Recognition of a DUF5678 domain-containing protein by an antibody Fv

The target was a DUF5678 domain-containing protein from Oscillatoriales, or possibly one domain of it. All structures were computed, and effects on binding were judged from the modelled interfaces rather than measured.

Target sequence: MSYNTPEDFINAADQELMRQDWKAAWKVATEGLQHFPDHAELQKYAYILAPPKVTSVNRGGHPEIRANREWLQKHRAEYRGRWVGIKNGDLLAVGNSHDEIIAQVGSVKNTGILVTKVY

Starting antibody Fv: VH: EVQLVQSGAEVKKPGESLKISCKGSGYTDPFTLFGWVRQMPGKGLEWMGIILPIFSKIRYSPSFQGQVTISADKSITTAYLQWSSLKASDTAMYYCARMELTFYGDLIALWGQGTLVTVSS VL: DIVMTQTPLSSPVTLGQPASISCRSSQSLVTIGGTNELSWLQQRPGQPPRLLIYEASNRASGVPDRFSGSGAGTDFTLKISRVEAEDVGVYYCMQVLSTPRTFGGGTKVEIK

Computed backbone of the complex, before any changes:
């Protein structure tokens, strides 16, 4: 398939995202940025989908998402089957249920705390 | 377990608006894909559309394009399905589905309990 | 849109006997990576759908091993090796290769 416009790259990346192939989506977006370096949506895709280590100077996206994904990836084996509360990649609470995490961290509304079971 | 909780059953008249919700009480991966599925009485399942909230991307099935609005809140924990003007033919059960391929590659597929919408004079 | 065709429409089965459900797609469901983007769902009476099989042959967590999926490309099969009373319901195949995602028409499994 030939990609001639920023929208072609975005559409291709969206297809990969809808299949939940995050690596393929990231590769398409970064290839698009080589052709259209100032395109805002391609910059957003490349930033958000980048591997956890570093997105360059274009930090307009969701840095907490990357930090939390990195934490979950790194600690999955240790916490599998348990519930955690994390914020910006920092563990705040561990428990055996959603309610146990809420008891430890309180209301999570507007706090940026992610409460989840580790899969 | 992770739960998907949909808003309660609705009885409406033609022409009224309606917004129903689907909320997860546990972790929602930022790359969560929410979908809405219609099941008319005695019929099979139909995808209405899907949303990937982190990129604000929505894909409607063609027969539902322009007929409903799918959205999600900024925290990406709740997805919505909305009609501006209900018709009697909108009477159906509406399910939400949350498809979550974790960063580890595990598939999580969850379904809400359903929201029955009845539209009648 | 990818059309999904299920057969049979109804499968009355004696308890303990096998059931076999077929699903055919109008296009190949194979990705470049070699996976088949075909799922099977179960809907018991009065309940929401439940994922049974993903990627044609992988059982979802908590699904008994009497359920197995097979096939590739355009032809897929769900088998229940020994039907139990709890297996009554409607079974759907679903392609997730492309948007819009599409379902087969459903197969009702019932005890005769």
């Amino acid at each position: 398939m030939s990609y001639n416009t920023p929208e072609d790259f975005i559409n291709a990346a969206d297809q990969e995202l809808m299949r939940q192939d995050w690596k393929a989506a990231w590769k398409v977006a970064t290839e698009g940025l080589q052709h259209f370096p100032d395109h805002a949506e391609l910059q957003k895709y490349a930033y958000i989908l980048a591997p956890p280590k570093v997105t360059s100077v274009n930090r307009g996206g969701h840095p907490e998402i990357r930090a939390n994904r990195e934490w979950l990836q790194k600690h999955r084996a240790e916490y599998r089957g348990r519930w955690v509360g994390i914020k910006n990649g920092d563990l705040l609470a561990v428990g055996n249920s959603h309610d146990e995490i809420i008891a430890q961290v309180g209301s999570v509304k507007n706090t940026g705390i992610l409460v989840t079971k580790v899969y | 377990e992770v739960q998907l909780v949909q808003s309660g059953a609705e009885v409406k008249k033609p022409g009224e608006s309606l917004k129903i919700s689907c909320k997860g009480s546990g972790y929602t991966d930022p790359f969560t894909l929410f979908g809405w599925v219609r099941q008319m009485p005695g019929k099979g399942l139909e995808w209405m559309g899907i949303i990937l909230p982190i990129f604000s991307k929505i894909r409607y099935s063609p027969s539902f394009q322009g007929q409903v609005t799918i959205s999600a809140d900024k925290s990406i924990t709740t997805a919505y399905l909305q009609w501006s003007s209900l018709k009697a033919s909108d009477t159906a059960m509406y399910y939400c589905a949350r498809m979550e391929l974790t960063f580890y590659g595990d598939l999580i597929a969850l379904w809400g309990q359903g929201t029955l919408v009845t539209v009648s004079s | 849109d990818i059309v999904m065709t299920q057969t049979p429409l109804s499968s009355p089965v004696t308890l303990g006997q096998p059931a076999s459900i077929s699903c055919r797609s109008s296009q190949s469901l194979v990705t470049i990576g070699g996976t088949n983007e075909l799922s099977w769902l179960q809907q018991r009476p009065g309940q929401p759908p439940r994922l049974l099989i993903y990627e044609a042959s992988n059982r979802a967590s908590g699904v008994p091993d009497r359920f197995s999926g097979s096939g590739a490309g355009t032809d897929f099969t769900l088998k229940i090796s020994r039907v139990e009373a709890e297996d009554v319901g409607v079974y759907y195949c679903m392609q997730v290769l492309s948007t819009p995602r599409t379902f087969g028409g459903g197969t009702k499994v019932e005890i005769k």

Residues were numbered sequentially along each chain. In the starting model, heavy-chain Phe55 of CDR-H2 lay against a hydrophobic patch formed by target Leu17, Tyr45, Ile48 and Leu49. Heavy-chain Lys57 and Arg59 formed salt bridges with target Asp14, the lysine also reaching target Glu41. Both antibody chains gathered around target Met18, while CDR-H3 met target Gln20, Pro52 and Arg69. This design was the first incumbent, the best design so far, from which each mutant was made and against which it was judged.

Mutant 1. The replacement was heavy-chain leucine 52 to threonine, at a CDR-H2 position that rested on target Leu17. The predicted grip on the target was loosened, and no reliable pose emerged. The shorter, more polar threonine probably covered the target leucine poorly.

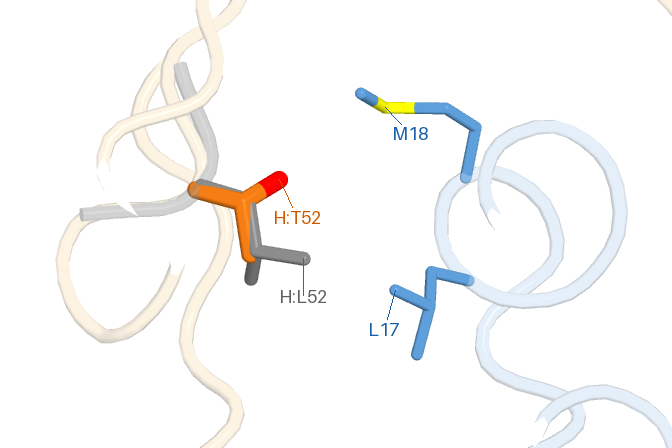
Heavy-chain leucine 52 (gray) to threonine (orange), laid onto the earlier pose, with target Leu17 and Met18 (blue). Only one of the repeated predictions is pictured each time, with dashes for its possible hydrogen bonds; the description keeps to bonds found in a majority of the models.

Mutant 2. Heavy-chain leucine 33 to phenylalanine was combined with heavy-chain phenylalanine 103 to leucine. The old leucine, in CDR-H1, had touched target Met18, and the old phenylalanine, in CDR-H3, target Pro52 and Arg69. The mutant was expected to bind less tightly than the incumbent. Its placement was uncertain, and crowding at one site could not be distinguished from lost aromatic contact at the other.

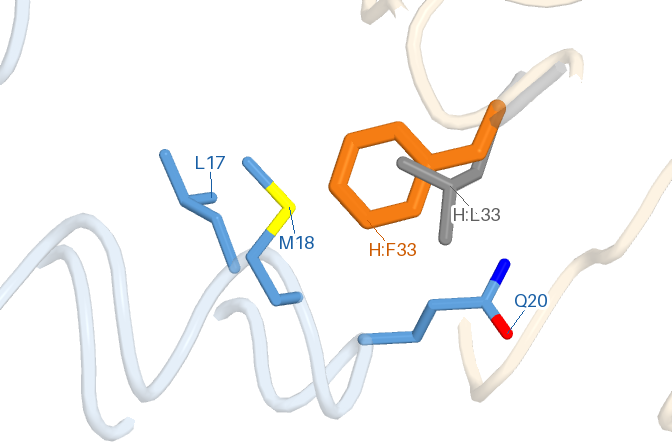
Heavy-chain leucine 33 to phenylalanine, laid onto the earlier pose, with target Leu17, Met18 and Gln20.

Mutant 3. Heavy-chain isoleucine 108 to phenylalanine altered a CDR-H3 residue with no persistent target contact. Predicted binding was impaired, and the pose was unresolved. The contacts offered no explanation, although a bulky ring may have disturbed the loop.

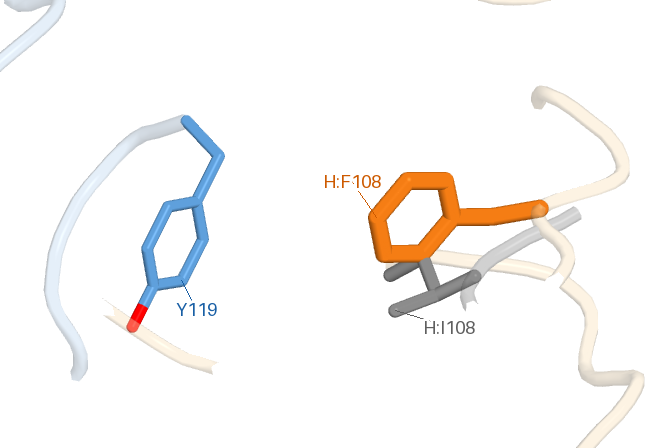
Heavy-chain isoleucine 108 to phenylalanine, with target Tyr119.

Mutant 4. Light-chain threonine 31 to aspartate changed a CDR-L1 residue that grazed target Arg19. The modelled grip slackened, and no dependable pose was found. Placing an acid near an arginine was apparently not enough to make a useful salt bridge.

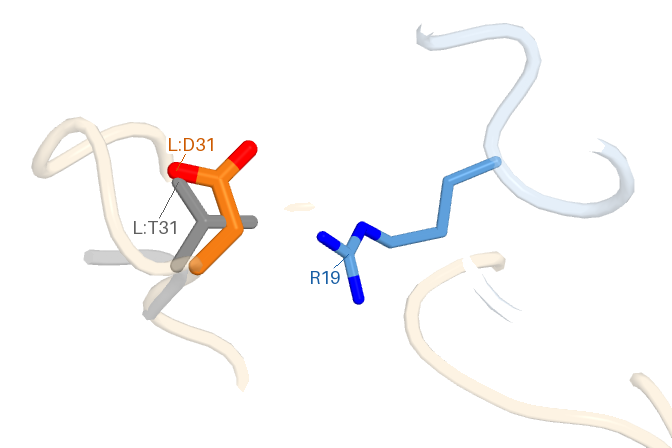
Light-chain threonine 31 to aspartate, laid onto the earlier pose, with target Arg19.

Mutant 5. Light-chain leucine 97 to tyrosine affected a CDR-L3 residue that also just brushed target Arg19. This mutant was predicted to bind more tightly and became the incumbent. In a shifted pose, the tyrosine lay against that arginine and made a backbone hydrogen bond to it, and light-chain Glu37 joined the contact. The broad ring probably supported the long arginine side chain better than leucine had.

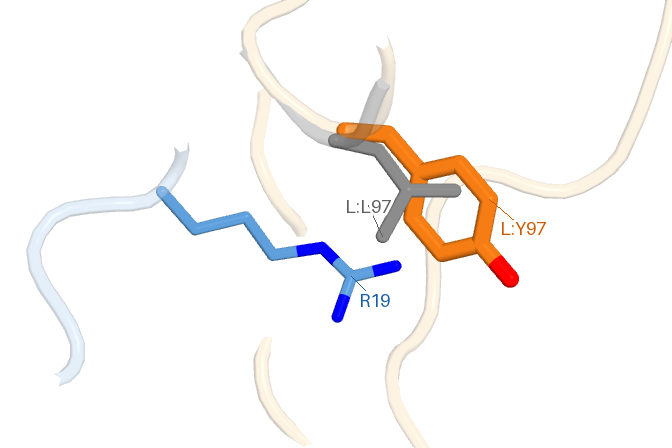
Light-chain leucine 97 to tyrosine, with target Arg19 and the old binder laid onto the new pose.

Mutant 6. Heavy-chain leucine 33 to valine shortened a side chain that now met target Met18 and Gln20. Computed binding suffered, and the antibody could not be placed with confidence. Valine may have lacked the reach to maintain those contacts.

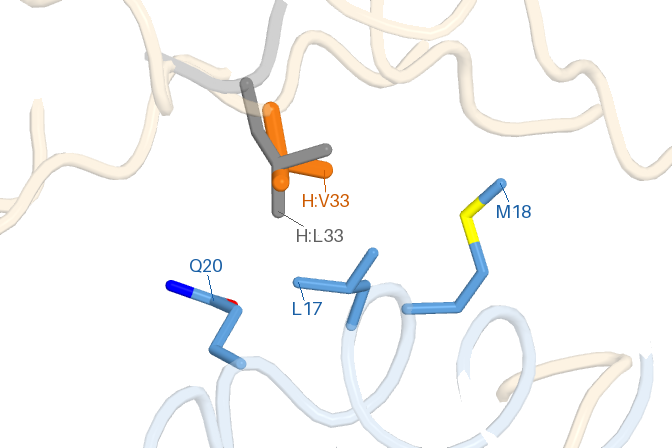
Heavy-chain leucine 33 to valine, with target Leu17, Met18 and Gln20.

Mutant 7. Heavy-chain phenylalanine 55 to valine accompanied light-chain tyrosine 97 to glutamate. The two rings had covered the target's hydrophobic patch and Arg19, respectively. The predicted grip was greatly loosened, with no trustworthy pose. The loss of either ring, or both, could have been responsible.

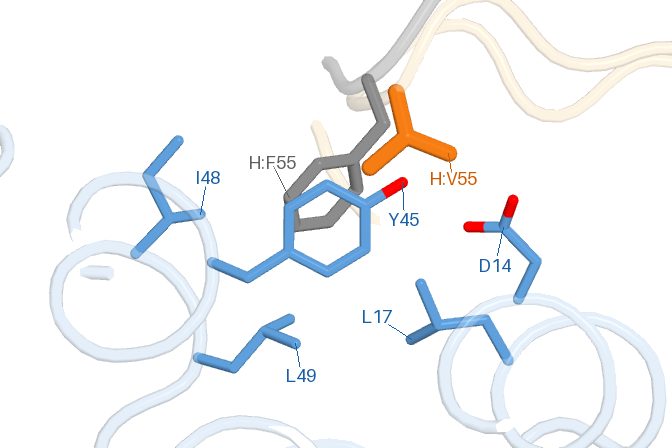
Heavy-chain phenylalanine 55 to valine, with target Leu17, Tyr45, Ile48 and Leu49.

Mutant 8. Heavy-chain phenylalanine 55 to tryptophan enlarged the ring lying on target Leu17, Tyr45, Ile48 and Leu49. The mutant was expected to bind far less tightly than the incumbent, and its pose was unsettled. Since tryptophan is also aromatic, the patch seemed to select for size and shape.

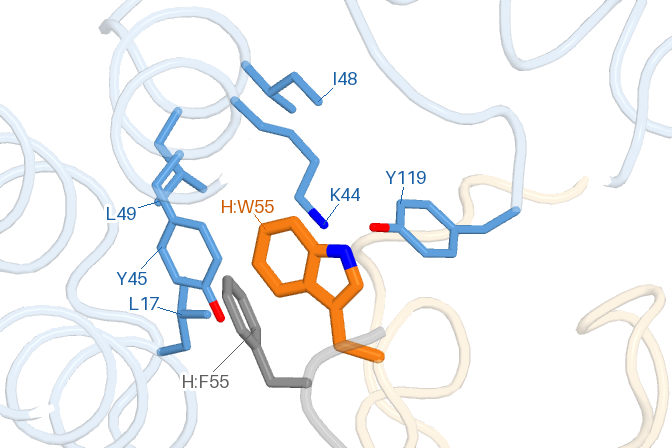
Heavy-chain phenylalanine 55 to tryptophan, with target Leu17, Lys44, Tyr45, Ile48 and Leu49.

Mutant 9. Heavy-chain threonine 102 to serine removed a methyl group from a CDR-H3 residue in glancing contact with target Arg69. Predicted binding was essentially unchanged, and the incumbent stayed. The serine had no lasting contact, while heavy-chain Phe103 gained one with target Leu114. The methyl group appeared to contribute little.

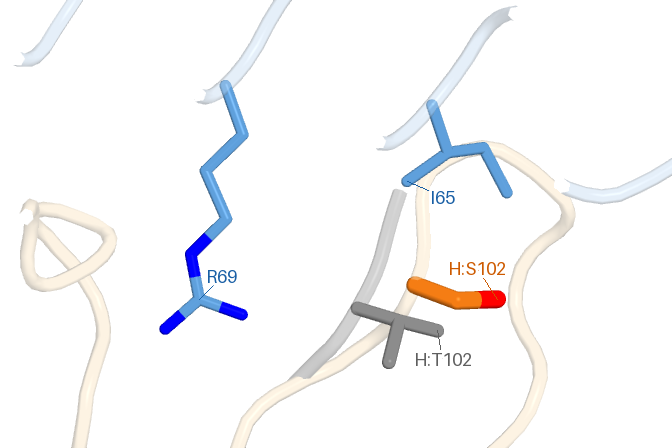
Heavy-chain threonine 102 to serine, with target Ile65 and Arg69.

Mutant 10. Heavy-chain aspartate 29 to glutamine, in CDR-H1, was paired with heavy-chain aspartate 106 to proline, in CDR-H3. Neither aspartate had consistently touched the target. The computed grip tightened, and both replacements were carried forward. The new residues likewise made no regular contact, but the pose moved. Heavy-chain Phe103 reached target Pro51, and heavy-chain Met99 and Leu107 settled against target Gln20, the methionine giving up its backbone hydrogen bond there. A stiffer loop or reduced negative charge may have helped, though neither replacement was tested alone.

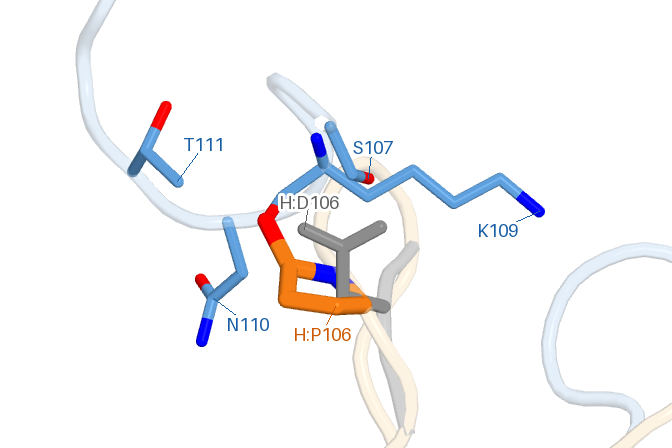
Heavy-chain aspartate 106 to proline, with target Ser107, Lys109, Asn110 and Thr111 and the old binder laid onto the new pose.

Mutant 11. Heavy-chain phenylalanine 55 to aspartate exchanged the ring on the hydrophobic patch for a short acid. Modelled binding was severely impaired, and no clear pose remained. Aspartate presumably surrendered the nonpolar packing and brought a charge that was costly to bury.

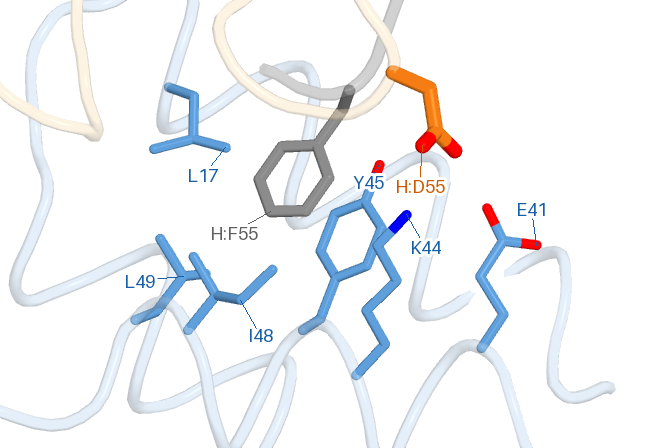
Heavy-chain phenylalanine 55 to aspartate, laid onto the earlier pose, with target Leu17, Glu41, Lys44, Tyr45, Ile48 and Leu49.

Mutant 12. Heavy-chain leucine 52 to tyrosine put a ring at the position resting on target Leu17. The predicted grip weakened sharply, leaving the placement in doubt. Together with the threonine result, this suggested a site suited to a medium-sized nonpolar side chain.

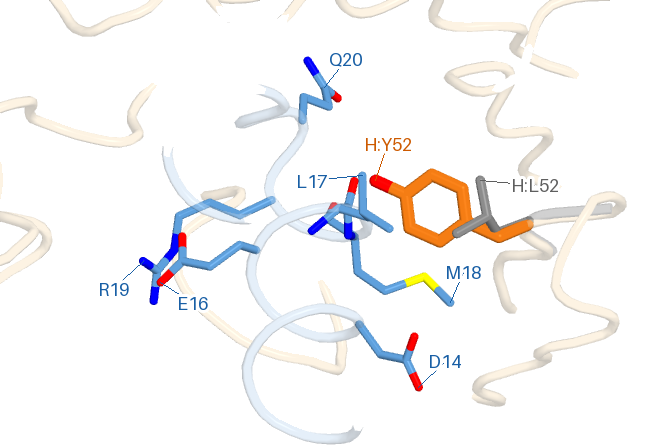
Heavy-chain leucine 52 to tyrosine, laid onto the earlier pose, with target Asp14, Leu17, Met18 and Gln20.

Mutant 13. Heavy-chain isoleucine 108 to threonine changed a residue that still had no stable target contact. The mutant was expected to bind more tightly than the incumbent and succeeded it. The pose shifted, and the threonine only skimmed target Gln20. Because phenylalanine had fared worse here in an earlier background, a smaller or more polar residue may have let CDR-H3 settle more favorably.

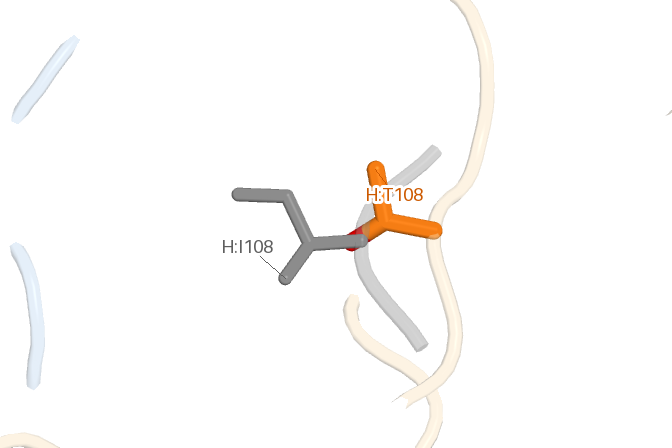
Heavy-chain isoleucine 108 to threonine, with the old binder laid onto the new pose and no target residue near enough to draw.

Mutant 14. Heavy-chain phenylalanine 31 to valine, in CDR-H1, came with light-chain glutamate 37 to lysine, in CDR-L1. The phenylalanine had touched target Trp22, Ile48 and Leu49, and the glutamate target Arg19. Predicted binding improved, and both replacements were kept. The valine retained only target Trp22, while the lysine lay against target Arg19 despite their like charges. As the pose moved, heavy-chain Ile54 regained its starting contact with target Ile48, and heavy-chain Phe103 formed a backbone-to-backbone hydrogen bond with target Lys23. Heavy-chain Leu33 and Met99 left target Gln20, and heavy-chain Leu101 left target Leu17. The benefit perhaps lay in this reseating and could not be assigned to either replacement.

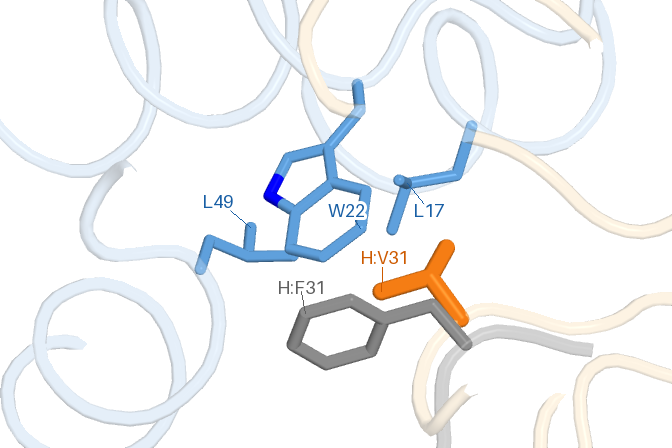
Heavy-chain phenylalanine 31 to valine, with target Leu17, Trp22 and Leu49 and the old binder laid onto the new pose.

Mutant 15. Heavy-chain glutamate 100 to aspartate was joined by light-chain arginine 101 to threonine. The CDR-H3 glutamate had formed a salt bridge with target Arg69, and the CDR-L3 arginine hydrogen bonds with the target's Gln20 and Met18 backbone. The modelled grip stayed much as it was, so the incumbent stood. Neither new residue held a contact, but in a shifted pose heavy-chain Met99 returned to target Gln20. The lost polar bonds may have been worth little, or been offset by repacking.

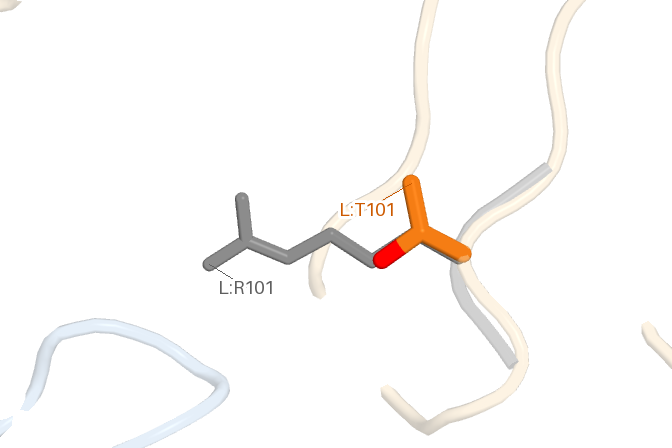
Light-chain arginine 101 to threonine, with the old binder laid onto the new pose and no target residue near enough to draw.

Mutant 16. Heavy-chain proline 106 to tyrosine altered a residue in faint contact with target Gln20. The mutant was predicted to bind about as well as the incumbent and was not retained. The tyrosine found no steady partner, and the pose shifted. Heavy-chain Leu107 and light-chain Arg101 gained packing against target Gln20, heavy-chain Ile50 and light-chain Thr99 left target Met18, and the backbone bond to target Lys23 disappeared. These changes may have balanced, and proline seemed dispensable.

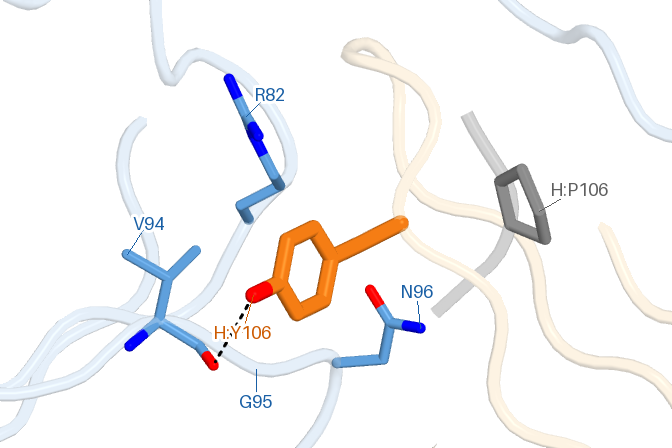
Heavy-chain proline 106 to tyrosine, with target Arg82, Val94, Gly95 and Asn96 and the old binder laid onto the new pose.

Mutant 17. Heavy-chain phenylalanine 55 to isoleucine was combined with heavy-chain lysine 57 to threonine. The ring had covered the hydrophobic patch and target Lys44, and the lysine had paired with target Asp14 and Glu41. Computed binding was impaired. In an altered pose, the isoleucine reached only target Tyr45 and Ile48, and the threonine touched target Asp14 and Met18 without salt bridges. Heavy-chain Leu101 gained target Trp22, while light-chain Arg101 lost its hydrogen bond to target Gln20. Poorer coverage of the patch, lost charge pairing or both probably accounted for the decline.

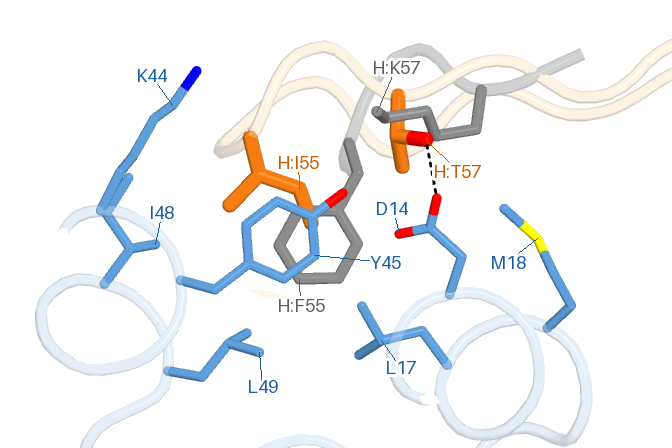
Heavy-chain phenylalanine 55 to isoleucine and lysine 57 to threonine, with target Asp14, Leu17, Met18, Lys44, Tyr45, Ile48 and Leu49.

The best design was mutant 14, which had a confidently modelled interface and ranked far above the start in predicted binding. It carried heavy-chain Gln29, Val31, Pro106 and Thr108, with light-chain Lys37 and Tyr97.

Final sequence: VH: EVQLVQSGAEVKKPGESLKISCKGSGYTQPVTLFGWVRQMPGKGLEWMGIILPIFSKIRYSPSFQGQVTISADKSITTAYLQWSSLKASDTAMYYCARMELTFYGPLTALWGQGTLVTVSS VL: DIVMTQTPLSSPVTLGQPASISCRSSQSLVTIGGTNKLSWLQQRPGQPPRLLIYEASNRASGVPDRFSGSGAGTDFTLKISRVEAEDVGVYYCMQVYSTPRTFGGGTKVEIK

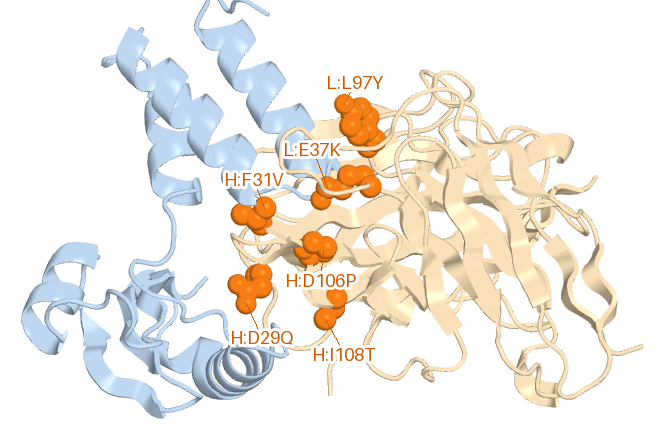
The whole final complex, with the target pale blue, the binder pale orange and side chains that differ from the start as orange spheres.

The predictions favored closely fitted nonpolar side chains on the target's helices: phenylalanine at heavy-chain 55 over the hydrophobic patch, and leucines at heavy-chain 52 and 33 against target Leu17 and Met18. They also favored tyrosine at light-chain 97 beside target Arg19, and a small polar residue at heavy-chain 108. Heavy-chain Lys57, paired with target acids, and heavy-chain Phe103, finally spread over target Trp22, Lys23, Trp26, Pro51 and Pro52, appeared worth keeping, although each was replaced only in a double mutant. Heavy-chain 100, 102 and 106 and light-chain 101 tolerated the replacements tried. The models disfavored a shorter side chain at heavy-chain 33, a bulky ring at heavy-chain 108, an acid at light-chain 31 and, most strongly, changes of size or polarity at heavy-chain 52 and 55.